# Antibody variants against a molybdopterin synthase sulfur carrier subunit

The target is the molybdopterin synthase sulfur carrier subunit from Bacteroidota.

Target sequence: MKVQVKYFGMIAEAVGKPEEELELDPGTSVSELKMNQVKSYGIKDPDSVQIAVNQHLNQEIELKEGDEVAFLPPFAGG

Starting antibody Fv, numbered sequentially along each chain: VH: QVQLVQSGAEVKKPGASVKVSCKAFGYTDLDYYIHWVRQAPGQGLEWVGWIVMSAGIINYAQKFQGRVTMTRDTSISTAYMELSRLRSDDTAVYYCARSKLDLLAMGIWGQGTMVTVSS VL: DIQMTQSPSSVSASVGDRVTIACRASESVRNALNWYQQRPGKAPQLLIYAASSLESGVPSRFSGSGSGTDFTLTINSLQPEDFATYYCQQSYLGPLTFGGGTKLEIK

Folding the sequences together gives this model.
């Protein structure tokens, strides 16, 4: 299945791009995608990274075809 | 110079809804939060929620979940907060405020919108 | 939710005095602590962000200190325009929360 991933603020700098399309195995969860991208790009402070699916924050769901996933930086200022 | 300008004062009856607008002036990108913060007469500040202007991502304080809707129109750099099923204790000044995505300090505030809910 | 407790709730002081206002978080907010000034009838204005960083245009008589759970705003050499209410606010964890405010009155 294909999903659109967008990266914001300092996360986009760490990834080196503002967005990408990913091909994922069916049944992949939000938490699995988060963990994979944190590892792949070395995203710091992963527990504080906020994830939105289709504009709604903090959903623990299985992703489906055409979902938009956003990685927002932590709330902390530093 | 960046500033936030809010819509005018509203007087509503209990059970009605109100929609407050917050227009951003000054040329910048849209990668920022617009927060909504309210203040009842003689009281402190209460955070209602935020919206990411570029992405439309929302987060509401649990107290307002189910009664508040935050939206935006990126073509006119305007955020909106709608509060439904109004009651007298919703009487407050409602502020919008802007923060950067990487620093959640509300550096720019609108002038406030007085919403009065009276029977 | 992280609760923010300010003390004192009000303080009277004279022009030229040094005033300190305390803010305590119910759990660590690291350095994610902001201070705002609100003059009567006006919107709040950011004074201090990240516990100790002075916002642009804010007079140097304002300073912030602390980390974790205990924070202080200090105003050196109080001026007449400093008559206002001061709020701390944590930005570490949602929902964002404010202290109850400290009203500074001029004697």
């Amino acid at each position: 299945m294909k999903v659109q991933v967008k990266y914001f603020g300092m996360i986009a700098e760490a990834v080196g791009k503002p967005e990408e399309e990913l091909e994922l195995d069916p049944g992949t969860s939000v938490s699995e995608l988060k963990m994979n991208q944190v590892k792949s790009y070395g995203i710091k402070d992963p527990d504080s990274v906020q994830i939105a699916v289709n504009q709604h924050l903090n959903q623990e769901i299985e992703l489906k075809e055409g979902d938009e996933v956003a990685f927002l930086p932590p709330f902390a200022g530093g | 110079q960046v500033q936030l300008v809010q819509s005018g004062a509203e007087v509503k009856k209990p059970g009605a809804s109100v929609k407050v607008s917050c227009k951003a002036f000054g040329y910048t990108d849209l990668d920022y939060y617009i927060h909504w913060v309210r203040q009842a007469p003689g009281q402190g500040l209460e955070w209602v929620g935020w919206i990411v202007m570029s992405a439309g991502i929302i987060n509401y304080a649990q107290k307002f979940q189910g009664r508040v809707t935050m939206t935006r129109d990126t073509s006119i750099s305007t955020a909106y907060m709608e509060l439904s099923r109004l009651r007298s204790d919703d009487t407050a000044v409602y502020y919008c405020a802007r923060s950067k995505l990487d620093l959640l300090a509300m550096g720019i505030w609108g002038q406030g919108t007085m919403v009065t809910v009276s029977s | 939710d992280i609760q923010m407790t300010q003390s004192p709730s009000s303080v009277s002081a004279s022009v030229g005095d040094r005033v300190t206002i305390a803010c305590r978080a119910s759990e660590s907010v690291r350095n994610a602590l902001n201070w705002y000034q609100q003059r009567p009838g006006k919107a709040p204005q950011l004074l201090i962000y990240a516990a100790s960083s002075l916002e642009s245009g804010v007079p140097s008589r304002f300073s912030g200190s602390g980390s974790g759970t205990d924070f202080t705003l200090t105003i050196n050499s109080l001026q007449p325009e400093d008559f206002a209410t001061y709020y701390c606010q944590q930005s570490y964890l949602g929902p964002l929360t404010f202290g109850g405010g400290t009203k500074l009155e001029i004697k």

All structures and binding effects here are computed predictions, and experiments might show something different.

## Heavy-chain N59G and L103G

Together, heavy-chain N59G and L103G are predicted to diminish binding sharply. In the starting design, N59 in CDR-H2 rests against target L57, while L103 in CDR-H3 just grazes target G77. The mutant cannot be placed reliably on the target. Glycine removes both side chains and may loosen the loops, though neither change can be blamed alone. The start remains the running best.

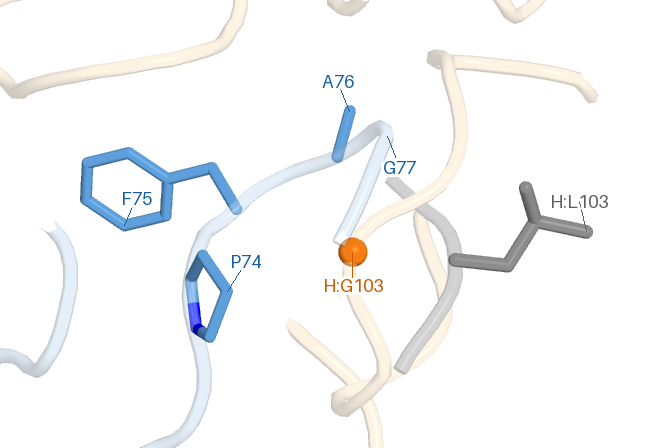
Heavy-chain L103G near target P74, F75, A76 and G77, with the old side chain gray, the new residue orange and the target's residues blue. Each close-up shows one of several predicted models, with close polar atoms joined by dashes; only those that persist from model to model count as bonds in the text.

## Heavy-chain D31P

The heavy-chain D31P mutant is expected to be a far weaker binder. D31 in CDR-H1 only brushes target F8, yet with proline no dependable binding geometry emerges. So faint a contact hardly explains the loss; the aspartate may instead matter for the loop's shape or charge.

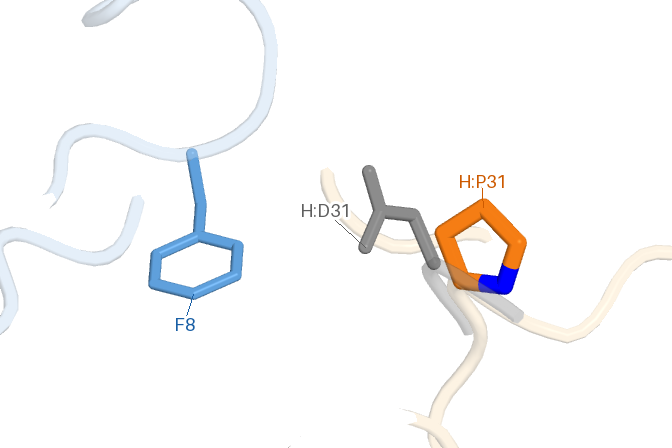
Heavy-chain D31P beside target F8.

## Heavy-chain S54W

Heavy-chain S54W is far inferior by the score. The small CDR-H2 serine sits at the edge of target F8, and the tryptophan mutant has no well-defined position on the target. There is probably too little room here for an indole ring.

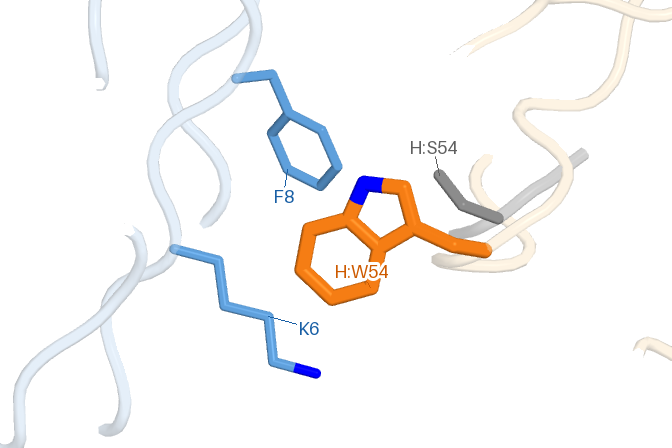
Heavy-chain S54W with target K6 and F8.

## Heavy-chain I57V

With heavy-chain I57V, the modelled interface improves, and this mutant becomes the running best. Valine meets the same target residues as isoleucine: A52, Q55, L57 and L72. Nearby, heavy-chain S54 now settles against target F8. Shedding one carbon while keeping the branched, hydrophobic shape may let CDR-H2 sit closer.

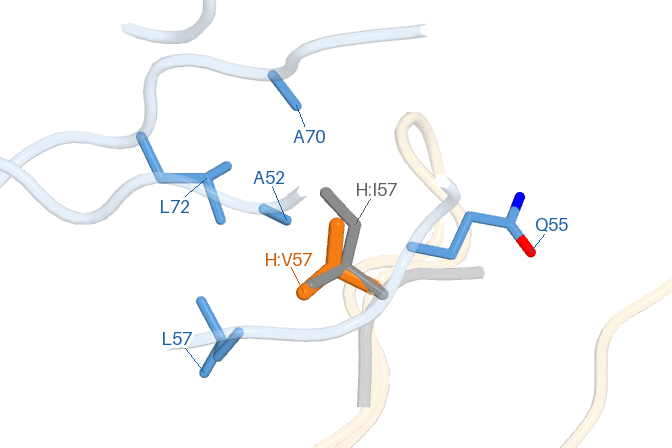
Heavy-chain I57V among target A52, Q55, L57, A70 and L72.

## Heavy-chain L104I and light-chain G94A

Adding heavy-chain L104I and light-chain G94A is predicted to boost binding, and both are carried forward. In CDR-H3, isoleucine keeps leucine's contact with target F75 and also reaches target A76. In CDR-L3, alanine only skims F75, as glycine does, but light-chain L96 now leans on that ring. Better enclosure of F75 is a plausible reason, although the two changes' contributions cannot be separated.

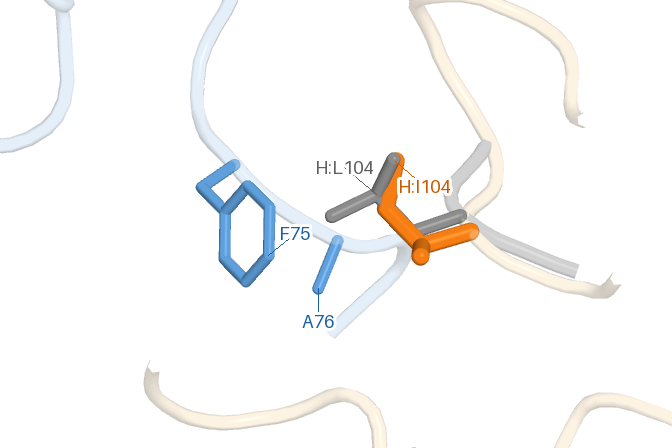
Heavy-chain L104I next to target F75 and A76.

## Heavy-chain D102E

Heavy-chain D102E is expected to give a stronger binder and joins the running best. Just before this change, the CDR-H3 aspartate makes only glancing contact with target A76 and G77. Glutamate lies against target M10 and P73 and forms a hydrogen bond to the M10 backbone. Its extra methylene apparently brings the carboxylate within reach of that partner.

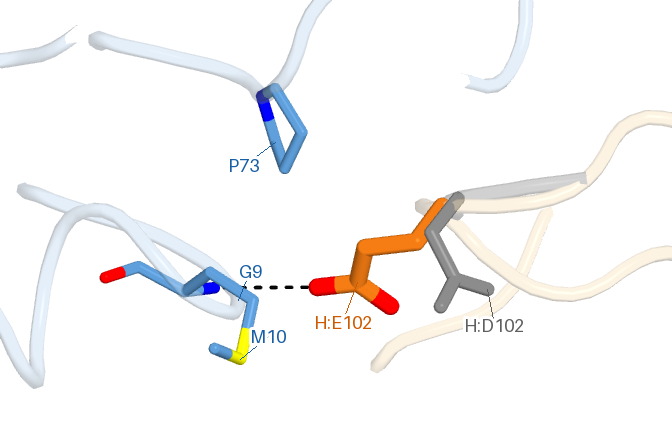
Heavy-chain D102E with target G9, M10 and P73.

## Heavy-chain V52L

The modelled interface deteriorates with heavy-chain V52L, so valine stays. Valine in CDR-H2 sits against target L72, whereas leucine meets target F8 instead. Heavy-chain S54 and L101 both lose their contact with F8, and heavy-chain Y33 loses its hydrogen bond to target Q50. The longer side chain seems to displace its neighbours.

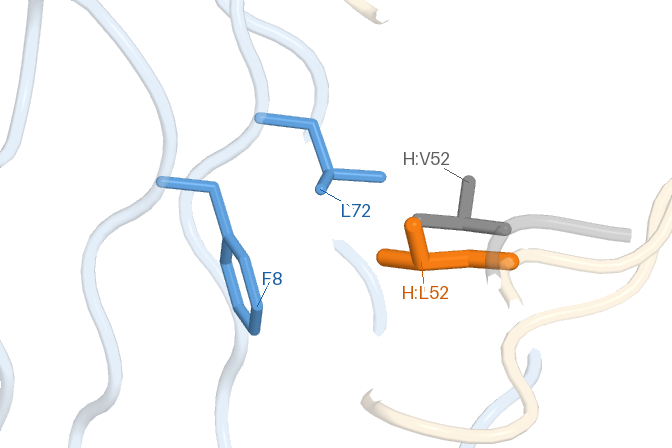
Heavy-chain V52L near target F8 and L72.

## Heavy-chain D31K

Heavy-chain D31K is predicted to diminish binding greatly. The aspartate lies at the fringe of target F8 and G9, and the lysine mutant yields no trustworthy complex. Both lysine and proline remove a negative charge, which suggests a role for the carboxylate that the direct contacts do not reveal.

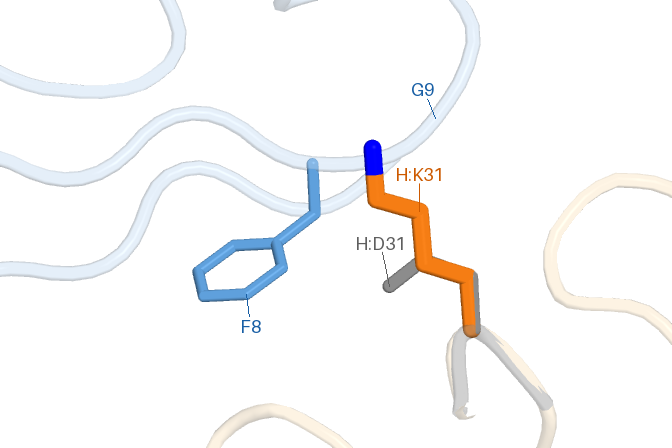
Heavy-chain D31K, laid onto the earlier design's pose, near target F8 and G9.

## Heavy-chain V52Y and I104Y

By the score, the mutant combining heavy-chain V52Y and I104Y is far inferior to the running best. Y52 retains target L72 and adds target F8, while Y104 still contacts target F75, so these contacts alone do not explain the drop. Two bulky rings with polar tips may fit poorly where compact aliphatic groups sit. That would agree with V52L, but either tyrosine could be responsible.

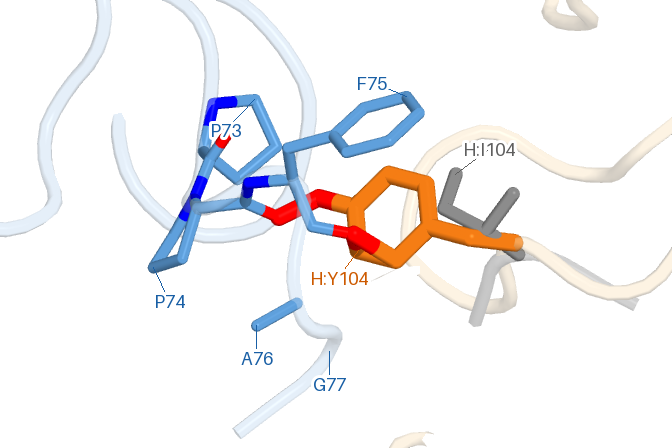
Heavy-chain I104Y alongside target P73, P74, F75, A76 and G77.

## Heavy-chain Y32V and V57I

A much weaker binder is expected from heavy-chain Y32V with V57I. Neither tyrosine nor valine at position 32 in CDR-H1 holds a persistent target contact. The restored isoleucine keeps the same partners, and light-chain A94 gains contact with target F75, but heavy-chain S54 comes away from target F8. That loss mirrors the gain with I57V, so the reversal probably contributes; Y32V may also weaken support for the loop.

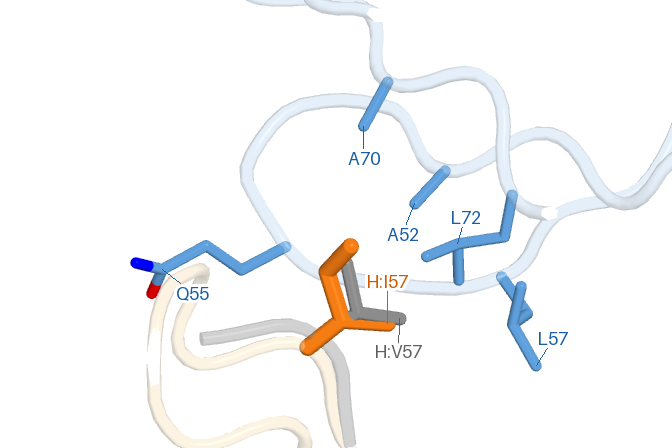
Heavy-chain V57I among target A52, Q55, L57, A70 and L72.

## Light-chain Y92F

Light-chain Y92F leaves predicted binding about the same and is not carried forward. The CDR-L3 tyrosine lightly touches target F75 and A76, and phenylalanine grazes only F75. The hydroxyl appears to add little at this rim position.

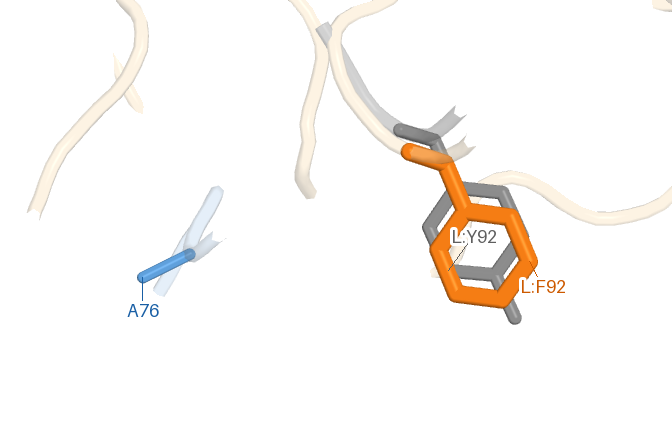
Light-chain Y92F near target A76.

## Heavy-chain M106F

Heavy-chain M106F is roughly level with the running best by the score, and methionine stays. Neither side chain engages the target consistently from this part of CDR-H3, which may be why one hydrophobic residue can replace the other.

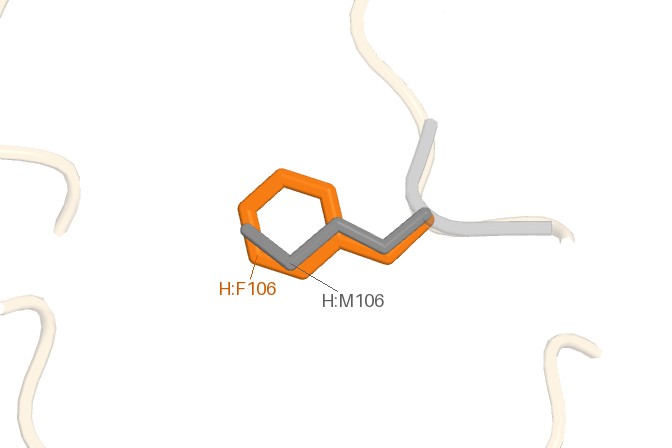
Heavy-chain M106F, with no target residue close enough to be drawn.

## Heavy-chain E102M

With heavy-chain E102M, the modelled interface deteriorates severely. Methionine still lies against target M10 and P73, but the hydrogen bond to the M10 backbone disappears, and heavy-chain L101 loses target F8. Aspartate offers the carboxylate without the reach, and methionine the reach without the carboxylate, so this position appears to need both.

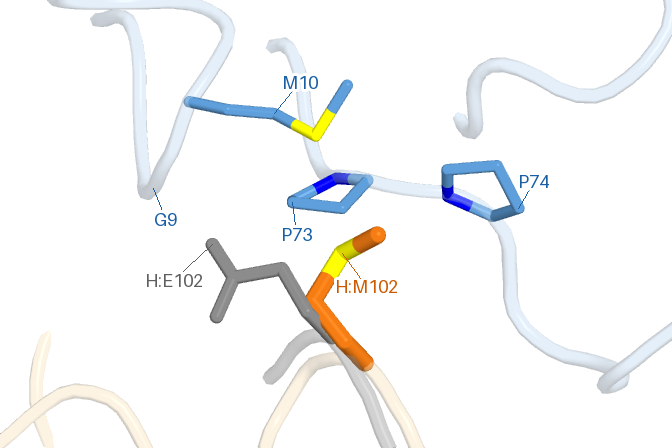
Heavy-chain E102M with target G9, M10, P73 and P74.

## Heavy-chain I104V

The heavy-chain I104V mutant is expected to bind about as well as the running best, which keeps its isoleucine. Both residues rest on target F75, suggesting that the smaller beta-branched side chain covers enough of the ring.

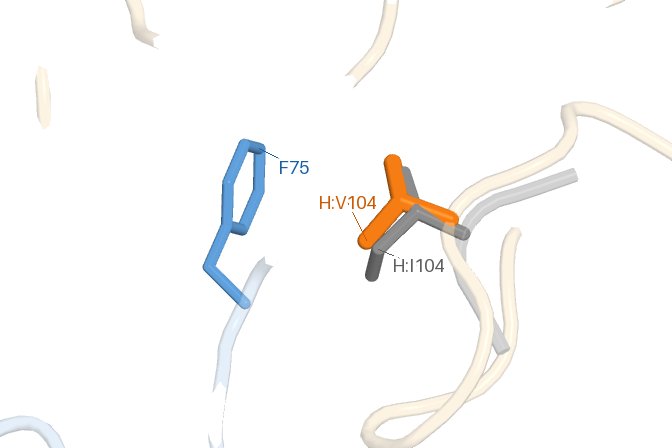
Heavy-chain I104V beside target F75.

## Heavy-chain W50L and V57F

Pairing heavy-chain W50L with V57F is predicted to diminish binding drastically. In the running best, W50 spans target L57 and F75, and V57 nestles among target A52, Q55, L57 and L72. The mutant has no reliable bound arrangement. Leucine probably covers less surface than tryptophan, and phenylalanine may overfill a site where valine already outperforms isoleucine, but the two effects are not separated.

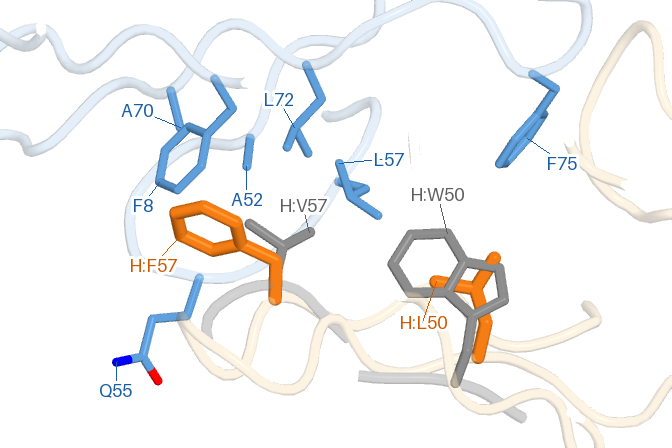
Heavy-chain V57F and W50L with target F8, A52, Q55, L57, A70, L72 and F75.

## The best design and what the target favors

The overall best carries heavy-chain I57V, D102E and L104I with light-chain G94A. It is far superior to the start by the score, and its interface is modelled with confidence.

Final sequence: VH: QVQLVQSGAEVKKPGASVKVSCKAFGYTDLDYYIHWVRQAPGQGLEWVGWIVMSAGVINYAQKFQGRVTMTRDTSISTAYMELSRLRSDDTAVYYCARSKLELIAMGIWGQGTMVTVSS VL: DIQMTQSPSSVSASVGDRVTIACRASESVRNALNWYQQRPGKAPQLLIYAASSLESGVPSRFSGSGSGTDFTLTINSLQPEDFATYYCQQSYLAPLTFGGGTKLEIK

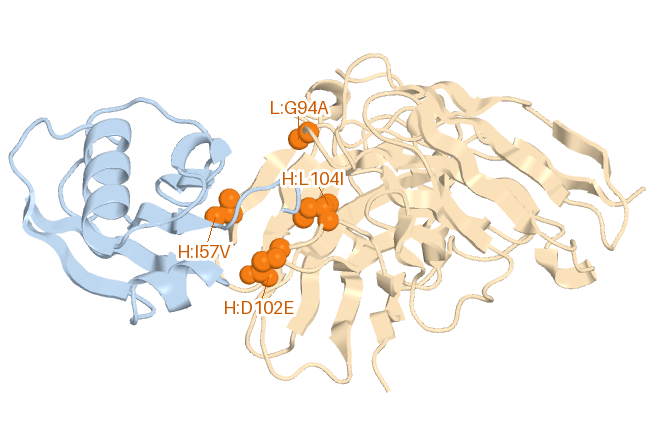
The whole final complex, with the target pale blue, the binder pale orange and the side chains that differ from the start as orange spheres.

The predictions favor an interface carried mainly by CDR-H2 and CDR-H3. Around target L72, they prefer compact valines at heavy-chain 52 and 57, with small heavy-chain S54 and A55 against target F8. This close fit accompanies backbone hydrogen bonds from heavy-chain A55 and I58 to target Q55, while heavy-chain N59 meets target L57 and heavy-chain Y33 hydrogen-bonds to target Q50.

Target F75 is best served in the models by a hydrophobic surround: heavy-chain W50, isoleucine or valine at heavy-chain 104, and light-chain L96. At heavy-chain 102, glutamate is favored, apparently because it can both reach and hydrogen-bond to the backbone of target M10. Light-chain 92 and heavy-chain 106 tolerate phenylalanine without benefit.

The predictions argue against extra bulk at heavy-chain 52, 54 and 57, a nonpolar residue at heavy-chain 102, and proline or lysine in place of heavy-chain D31. They also disfavor heavy-chain Y32V, W50L, N59G, L103G and I104Y, though that evidence comes only from paired changes.